Biochemist: The target is the bacterial UPF0102 protein E6G46_02310: MERRELGQIGESLAATYLAGCGWDIVDRNVRYREGEIDIVAARGGILAFVEVKTRRSVAFGSPAEAVTWRKQRRIRSLASRYLAEHHPRAHAIRFDVVDIARDRGGFLVTHLEGAF

The starting binder is a nanobody, numbered sequentially along its chain: EVQLVESGGGLVQAGGSLRLSCAASGFSVNKYLMYWYRQAPGKQRVVVASITADGIDKYSNSVKGRFTISRDNAKNTVYLQMNSLKPEDTAVYYCARAAVSGNYGSVHWGQGTQVTVSS

The predicted pose of the binder on its target:
């Protein structure tokens, strides 16, 4: 499976997971010149900017492996722009990771709330 | 058993329209996030459209304004209305259900239906 196809499946599964947990999927694949926000989700006054990490198997890396400091800084910058442009109603902002790892015939989903 | 059967594909001239159907069994389409994907020759599958359980539809930029996803819950069927078709829309179109139970996810695919747009 090519990396791009795996990433599309992973983002679909992440959105499905979050929706099943009661999150409203406010936006997906929000593109800026500097990068992209994978998912913007809202629940209970929390607005989460969610990075989806897809791995071709559970043997490669772990869900606990951090988004790099450089990427964290970029995502925070993109989130600031998003908030200025859309003015969403939220009491708290959070940065989450959803890790999707291929496992046999399916995928393991790990939601790291407040990952950075 | 989850089954998805696509139909409605065919050969159409550029500027034309087609309506794809995805008949589902083994689950209710209104309880899941449902997708249409397409795969052009030599390319990987990409998302075209999605519809949430609550009826919120989303589209890729390449099809916005031309394609409409919808569903009929009584027939347990998801549709893709494709208007103003272009040769670059030529692909096999797949209906898909992404589902998550606990921390385990899966994607169920239909067999696909061929859409060919001639210039």
């Amino acid at each position: 499976m090519e990396r791009r196809e795996l990433g599309q499946i992973g983002e679909s599964l992440a959105a499905t997971y979050l929706a099943g947990c009661g999150w409203d999927i406010v936006d997906r694949n929000v593109r800026y010149r500097e990068g992209e926000i994978d998912i913007v989700a809202a629940r209970g006054g929390i607005l989460a900017f969610v990075e989806v990490k897809t791995r071709r198997s559970v043997a490669f890396g772990s869900p606990a492996e951090a988004v790099t400091w450089r990427k964290q800084r970029r995502i925070r910058s993109l989130a600031s722009r998003y908030l200025a442009e859309h003015h969403p109603r939220a009491h708290a902002i959070r940065f989450d990771v959803v890790d999707i790892a291929r496992d046999r015939g399916g995928f393991l989903v790990t939601h790291l709330e407040g990952a950075f | 058993e989850v089954q998805l059967v696509e139909s409605g594909g065919g050969l159409v001239q550029a500027g034309g329209s087609l309506r794809l159907s995805c008949a589902a069994s083994g689950f209710s389409v209104n309880k899941y996030l449902m997708y249409w994907y397409r795969q052009a020759p030599g390319k990987q599958r990409v998302v075209v459209a999605s519809i949430t359980a609550d009826g919120i539809d989303k589209y890729s930029n390449s099809v916005k304004g031309r394609f409409t996803i919808s569903r009929d819950n009584a027939k347990n069927t998801v549709y893709l209305q494709m208007n103003s078709l272009k040769p670059e829309d030529t692909a096999v179109y797949y209906c898909a259900r992404a589902a998550v139970s606990g921390n385990y996810g899966s994607v169920h695919w239909g067999q696909g239906t061929q859409v060919t747009v001639s210039s």

Structural biologist: The structures and the effects judged at their interfaces are all computed predictions, not measurements.

Biochemist: Is the T52L, K58D, A99T variant an improvement over the starting design?

Structural biologist: Yes, a predicted improvement, so it becomes the working design. In CDR2, Lys58 only grazes the target around Arg28, whereas Asp58 forms a salt bridge with that arginine. Leu52 packs against target Ser12, where threonine has no stable contact, and Thr99 in CDR3 stays peripheral. Swapping a like charge for an opposite one plausibly helps, but the pose shifts and no substitution is isolated.

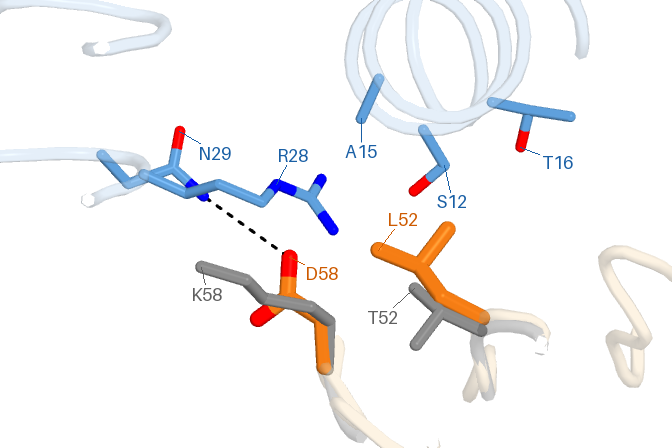
K58D and T52L near target Ser12 and Arg28, with the old binder laid onto the new pose, old side chains gray, new ones orange and target residues blue. Dashes in these pictures mark polar contacts in a single prediction; the text follows the consensus of the predictions, so the two can differ.

Biochemist: Can you tell me whether G102L with N103S improves or worsens binding?

Structural biologist: It worsens predicted binding greatly. In the working design's CDR3, Gly102 brushes target Tyr17 and Asn103 pairs its backbone with target Val109. The variant cannot be placed reliably; perhaps the loop needs glycine's flexibility.

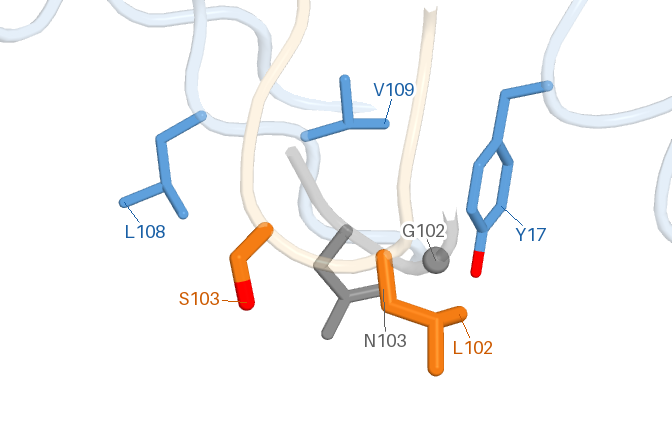
G102L and N103S beside target Tyr17, Leu108 and Val109.

Biochemist: Tell me plainly whether T99D, Y104R and G105I help or harm binding.

Structural biologist: They harm it badly in the prediction. Beforehand, binder Thr99 grazes target Phe107, Tyr104 rests on target Leu108, and Gly105 makes a backbone hydrogen bond with target Phe107. New charges may suit that hydrophobic patch poorly, though there is no dependable pose to show it.

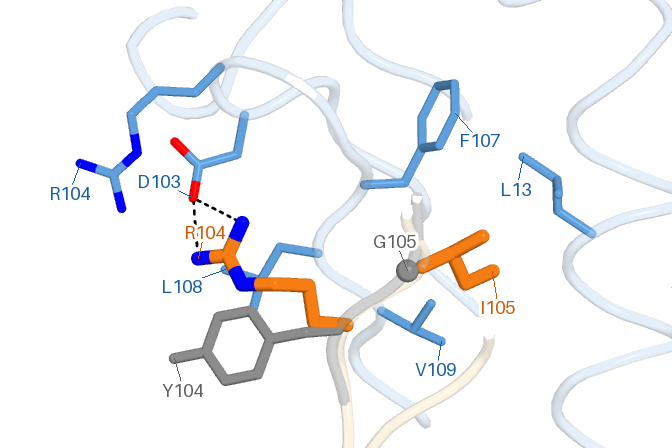
Y104R and G105I with target Leu13, Phe107 and Leu108.

Biochemist: Is N103Y, Y104K, G105M an improvement over the working design?

Structural biologist: No, it's predicted to be a large step backward, with no trustworthy pose. This CDR3 stretch normally lies along the target strand from Phe107 to Val109. Rewriting it, including trading an aromatic ring for lysine, probably disturbs that pairing.

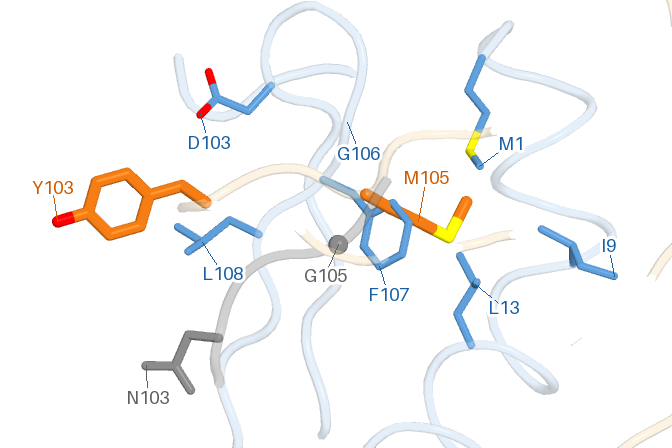
N103Y and G105M, laid onto the earlier design's pose, near target Leu13, Phe107 and Leu108.

Biochemist: Do L33H, S50I, D58S and V107M improve or worsen binding?

Structural biologist: They worsen modelled binding sharply, and the placement becomes uncertain. The binder gives up Leu33 in CDR1, which lies against target Ser12 and Leu13, and the charge that pairs with target Arg28. Either could matter, while binder Ser50 and Val107 have little contact to lose.

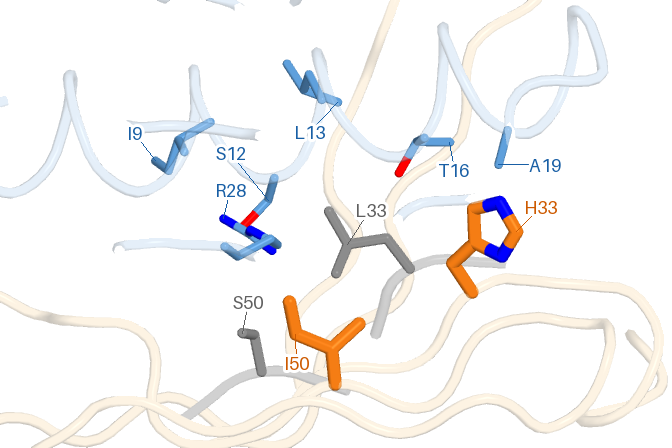
L33H and S50I facing target Ile9, Ser12, Leu13 and Thr16.

Biochemist: Plainly, do Y35V, L52S and N103V help or harm?

Structural biologist: They are expected to do serious harm. Binder Tyr35 hydrogen-bonds to target Glu5 and packs against Ile9 on the same helix, while binder Leu52 meets target Ser12. Shorter side chains may not reach, and Val103 alters the residue paired with target Val109, but no reliable complex emerges.

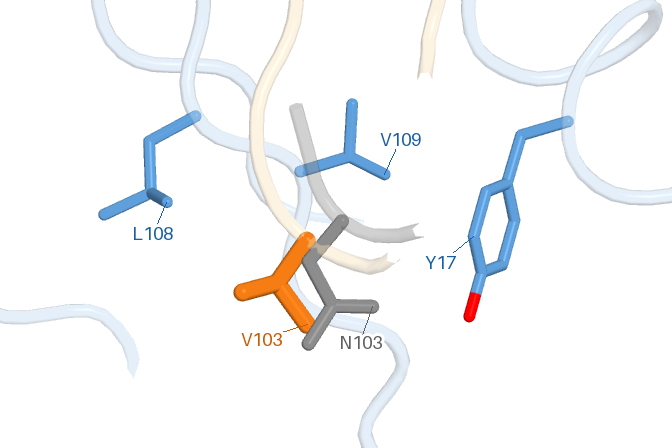
N103V beside target Tyr17, Leu108 and Val109.

Biochemist: Is A53S with G105I an improvement?

Structural biologist: No, the prediction is a big step backward. Binder position 53 makes no lasting contact either way. Ile105 keeps glycine's backbone bond to target Phe107 and adds packing against target Leu13, Phe107 and Val109. Elsewhere, binder Val100 and Tyr104 gain contacts, while Leu33 loses target Leu13 and Arg45 loses target Glu2. That mixed exchange doesn't explain so large a drop.

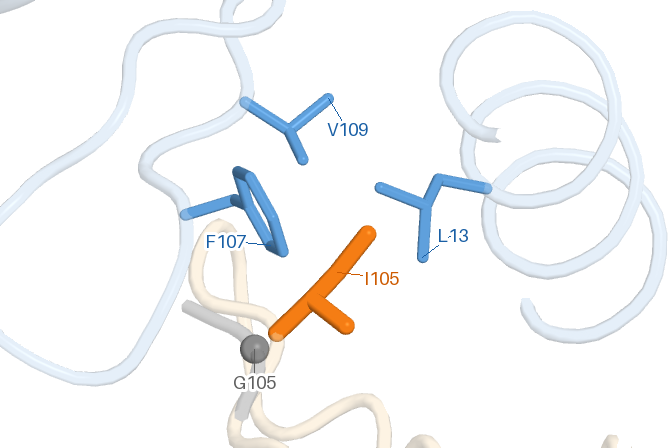
G105I among target Leu13, Phe107 and Val109.

Biochemist: Can you tell me whether Y35H, V100Y and G105S improve or worsen binding?

Structural biologist: They worsen it greatly in the model, leaving the pose unresolved. Binder Tyr35 normally meets target Glu5 and Ile9, and Val100 sits against target Tyr17 and Phe107, the backbone partner of binder Gly105. A bulky tyrosine might crowd that spot.

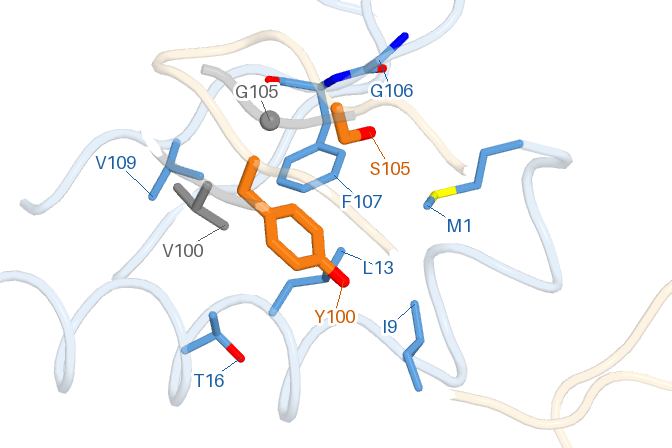
V100Y and G105S, laid onto the earlier design's pose, near target Leu13, Thr16 and Phe107.

Biochemist: Tell me plainly whether G105I with V107E helps or harms.

Structural biologist: It helps predicted binding, and both substitutions join the working design. Ile105 again keeps the backbone bond and packs against target Leu13, Phe107 and Val109. Where binder Val107 hardly reaches the target, Glu107 forms a salt bridge with target Arg102, pairs its backbone with target Gly105 and leans on target Phe107. The pose shifts, and binder Tyr35 releases target Glu5. Since G105I fares badly alongside A53S, I infer that its value depends on the accompanying substitution.

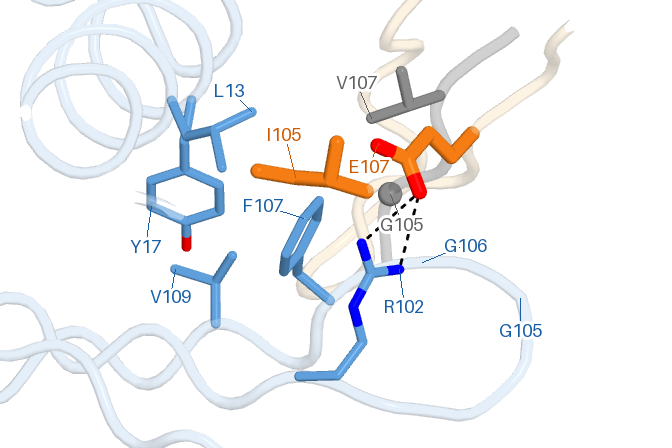
G105I and V107E with target Leu13, Arg102, Phe107 and Val109.

Biochemist: Is L33S with D58S an improvement over this working design?

Structural biologist: No, it's a large computed step backward. Binder Leu33 covers target Ile9, Ser12 and Leu13, whereas Ser33 hydrogen-bonds to target Thr16 in a shifted pose, and binder Tyr35 also leaves Ile9. Binder position 58 makes only glancing contact either way. The new polar contacts apparently cannot replace hydrophobic packing on the helix.

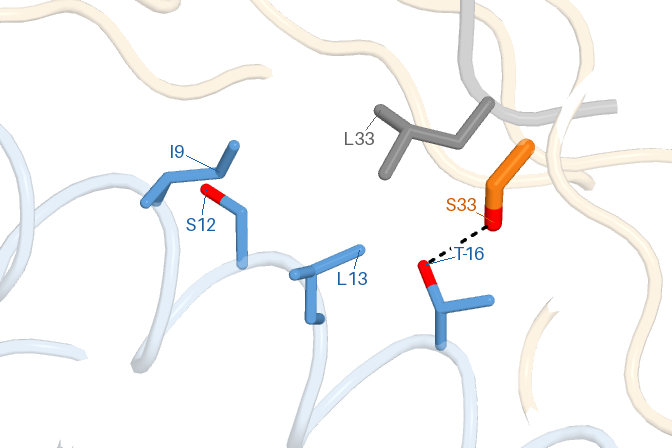
L33S facing target Ile9, Ser12, Leu13 and Thr16.

Biochemist: Do S50F, N103Y, Y104L and I105L improve or worsen binding?

Structural biologist: They worsen predicted binding severely, with no credible pose. Binder Tyr104 now lies along target Asp103 and Gly105 through Leu108, hydrogen-bonding to Asp103 and the Gly106 backbone. A leucine side chain cannot make such bonds. Both its strand-pairing neighbours change too, and position 50 grows near target Ser12, so the cause is unclear.

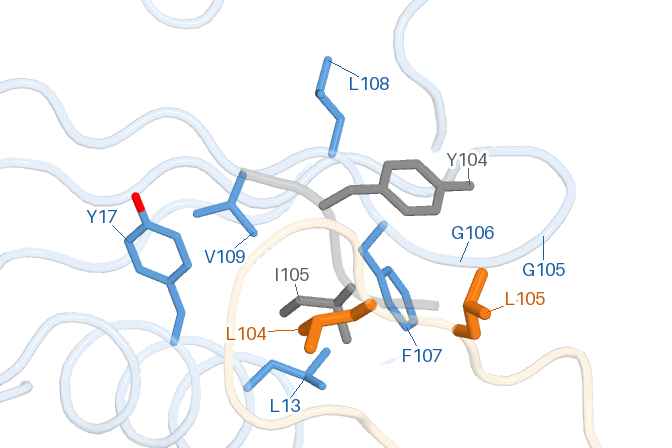
Y104L and I105L, laid onto the earlier design's pose, near target Leu13, Phe107 and Leu108.

Biochemist: Plainly, do L33A, I56G, Y104R and E107D help or harm?

Structural biologist: They harm modelled binding greatly, and the binder's position is uncertain. Ile56 has no stable contact to lose, but Ala33 offers the helix less surface, Arg104 removes the aromatic ring, and the shorter Asp107 may struggle to reach target Arg102.

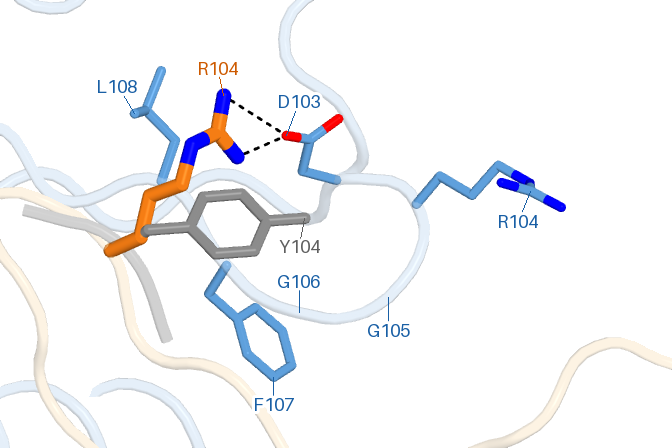
Y104R beside target Asp103 through Leu108.

Biochemist: Is the Y35F, Y59L, N103S variant an improvement?

Structural biologist: No, it's predicted to be much worse. Yet binder Phe35 keeps target Ile9 and adds Leu13, position 59 still skims target Gln8, and Ser103 retains the backbone bond to target Val109. Framework Arg45 and Val47 lose their bonds to target Glu5, but the contacts give no clear explanation.

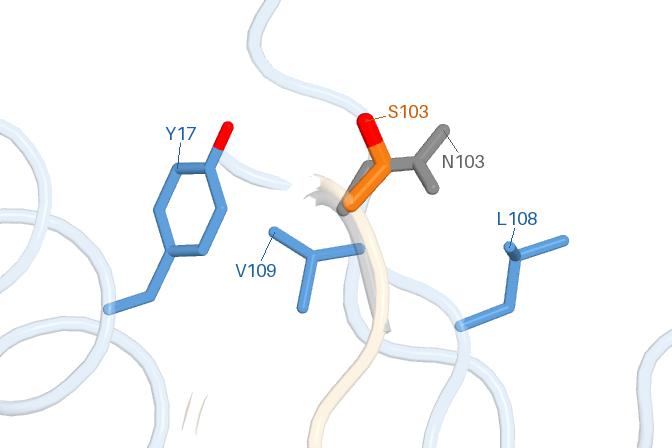
N103S near target Tyr17, Leu108 and Val109.

Biochemist: Can you tell me whether L33S, L52G and E107F improve or worsen binding?

Structural biologist: They worsen it in the prediction. Binder Phe107 still packs against the target's own Phe107, but the salt bridge to target Arg102 and backbone bond to target Gly105 disappear. The pose shifts, Ser33 again trades leucine's packing for target Thr16, and position 52 stays marginal. The losses at 33 and 107 could both contribute.

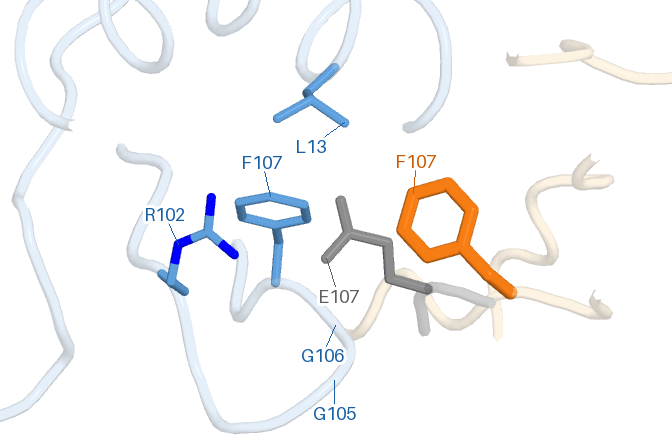
E107F with target Arg102, Gly105 and Phe107.

Biochemist: Tell me plainly whether G102Y with N103V helps or harms.

Structural biologist: It harms expected binding badly, and no reliable pose results. Again a large residue replaces binder Gly102 near target Tyr17 while its neighbour, paired with target Val109, also changes. The loop may not tolerate that bulk, though the substitutions can't be separated.

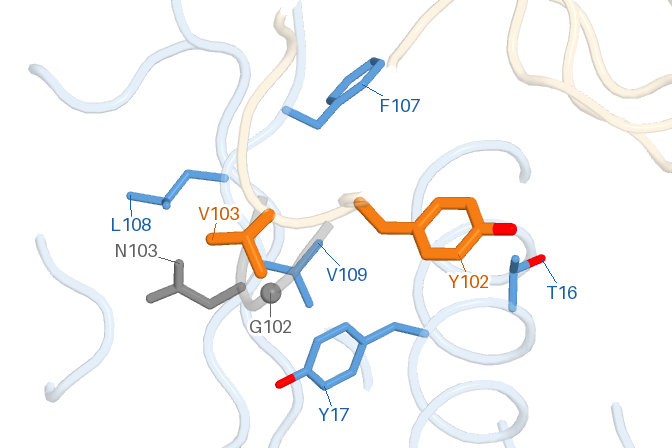
G102Y and N103V near target Tyr17, Leu108 and Val109.

Biochemist: Is L33P, Y59R, V100W an improvement over the working design?

Structural biologist: No, it's a major predicted setback without a settled pose. Proline may distort the backbone where Leu33 meets the helix, and tryptophan may be too large for Val100's place against target Thr16 and Tyr17. Binder Tyr59 has only a faint contact to lose.

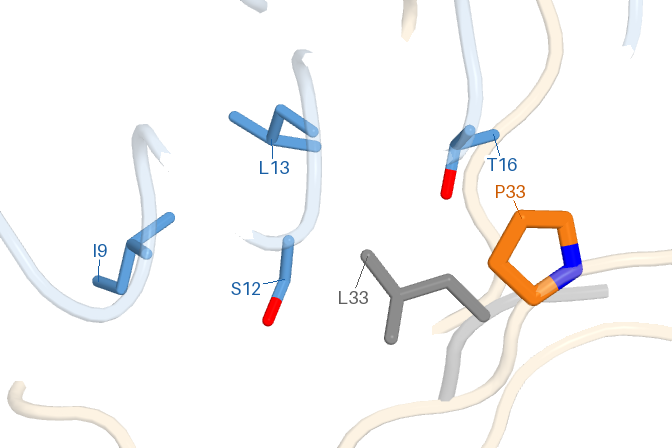
L33P facing target Ile9, Ser12 and Leu13.

Biochemist: Do L33Y, Y35F, D58E and S106H improve or worsen binding?

Structural biologist: They worsen computed binding greatly, even though binder Glu58 gains a salt bridge with target Arg28, and both it and Tyr33 hydrogen-bond to target Ser12. His106 stays peripheral. Binder positions 33 and 35 both lose target Ile9, which may outweigh those polar gains.

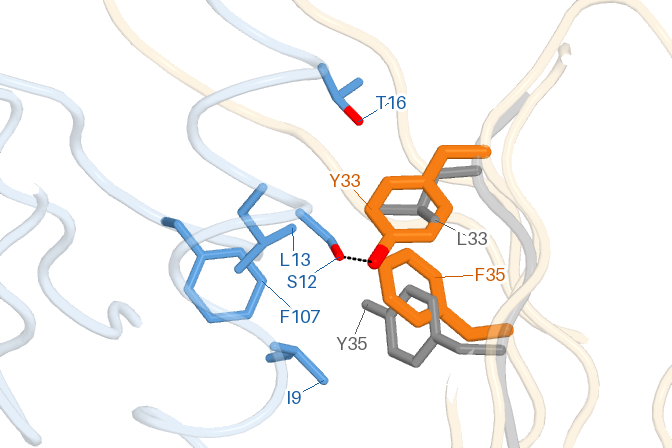
L33Y and Y35F with target Ile9, Ser12, Leu13 and Thr16.

Biochemist: Plainly, do D58N, N103G and Y104F help or harm?

Structural biologist: They do great harm in the prediction. Binder Asn58 gains a hydrogen bond to target Ser12, and Gly103 keeps its backbone pairing. Phe104 preserves tyrosine's packing but loses the hydrogen bonds to target Asp103 and Gly106. The missing hydroxyl is a plausible cause, as are a looser loop and the lost charge at 58.

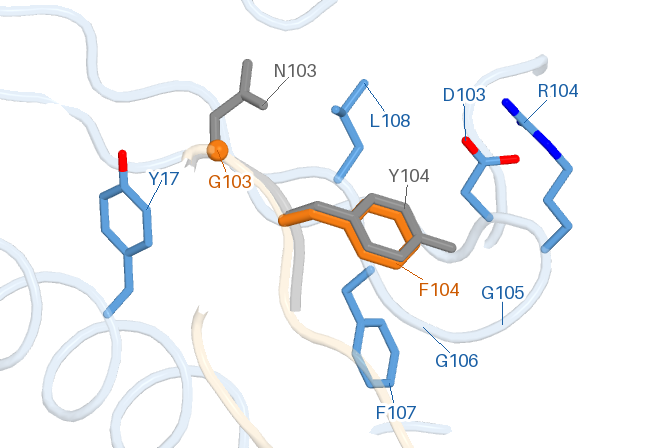
Y104F and N103G near target Asp103, Gly106 and Leu108.

Biochemist: Is I56S, D57T, T99A, S101T an improvement over the working design?

Structural biologist: Yes, a predicted improvement, and these substitutions are kept. None of the old side chains contacts the target steadily, and among the new ones only Ser56 grazes it, at Arg28. Elsewhere, binder Ser50 and Asp58 gain hydrogen bonds to target Ser12 and Gln44 meets target Glu2, while Arg45 and Val47 lose their bonds to target Glu5. The benefit seems indirect.

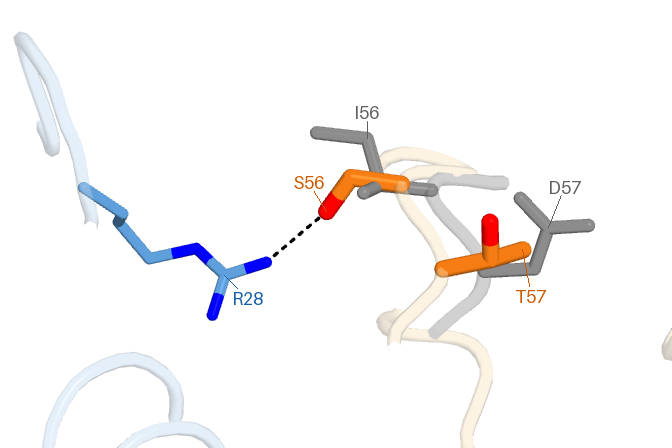
I56S and D57T with target Arg28.

Biochemist: Which design comes out best overall?

Structural biologist: That one, predicted to bind far better than the start, with a confidently modelled interface. It carries T52L, I56S, D57T, K58D, S101T, G105I and V107E, with position 99 back to alanine: EVQLVESGGGLVQAGGSLRLSCAASGFSVNKYLMYWYRQAPGKQRVVVASILADGSTDYSNSVKGRFTISRDNAKNTVYLQMNSLKPEDTAVYYCARAAVTGNYISEHWGQGTQVTVSS

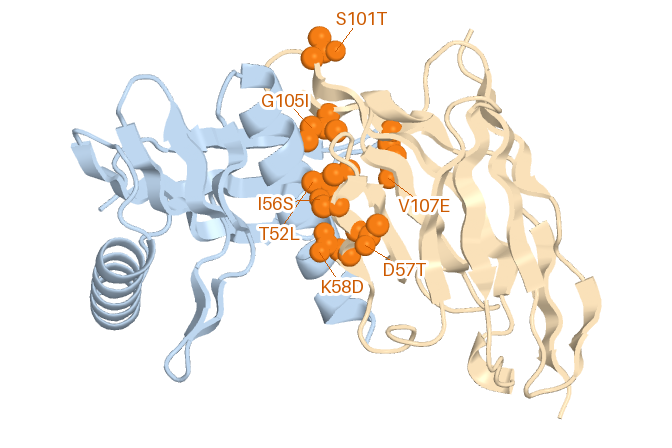
The whole final complex, with the target pale blue, the binder pale orange and side chains that differ from the start as orange spheres.

Biochemist: So what does this target want from a binder?

Structural biologist: The predictions favor a CDR3 whose backbone, at positions 103 and 105, pairs with the target strand at Val109 and Phe107. They favor tyrosine at 104 for both packing and hydrogen bonds, and hydrophobic Ile105 together with Glu107, whose charge complements target Arg102.

Along the target helix, they favor binder Leu33 against Ser12 and Leu13, binder Tyr35 and Val47 against Ile9, and the compact binder Val100 against Thr16 and Tyr17. In CDR2, the small polar Ser50 and acidic Asp58 hydrogen-bond to target Ser12, and Asp58 also pairs with target Arg28.

They disfavor variants that replace binder Leu33, Tyr35, Asn103 or Tyr104, or add bulk at 100 or 102, and extra polar contacts don't appear to make up for lost helix packing. Because every variant combines substitutions, these preferences are inferred from combinations.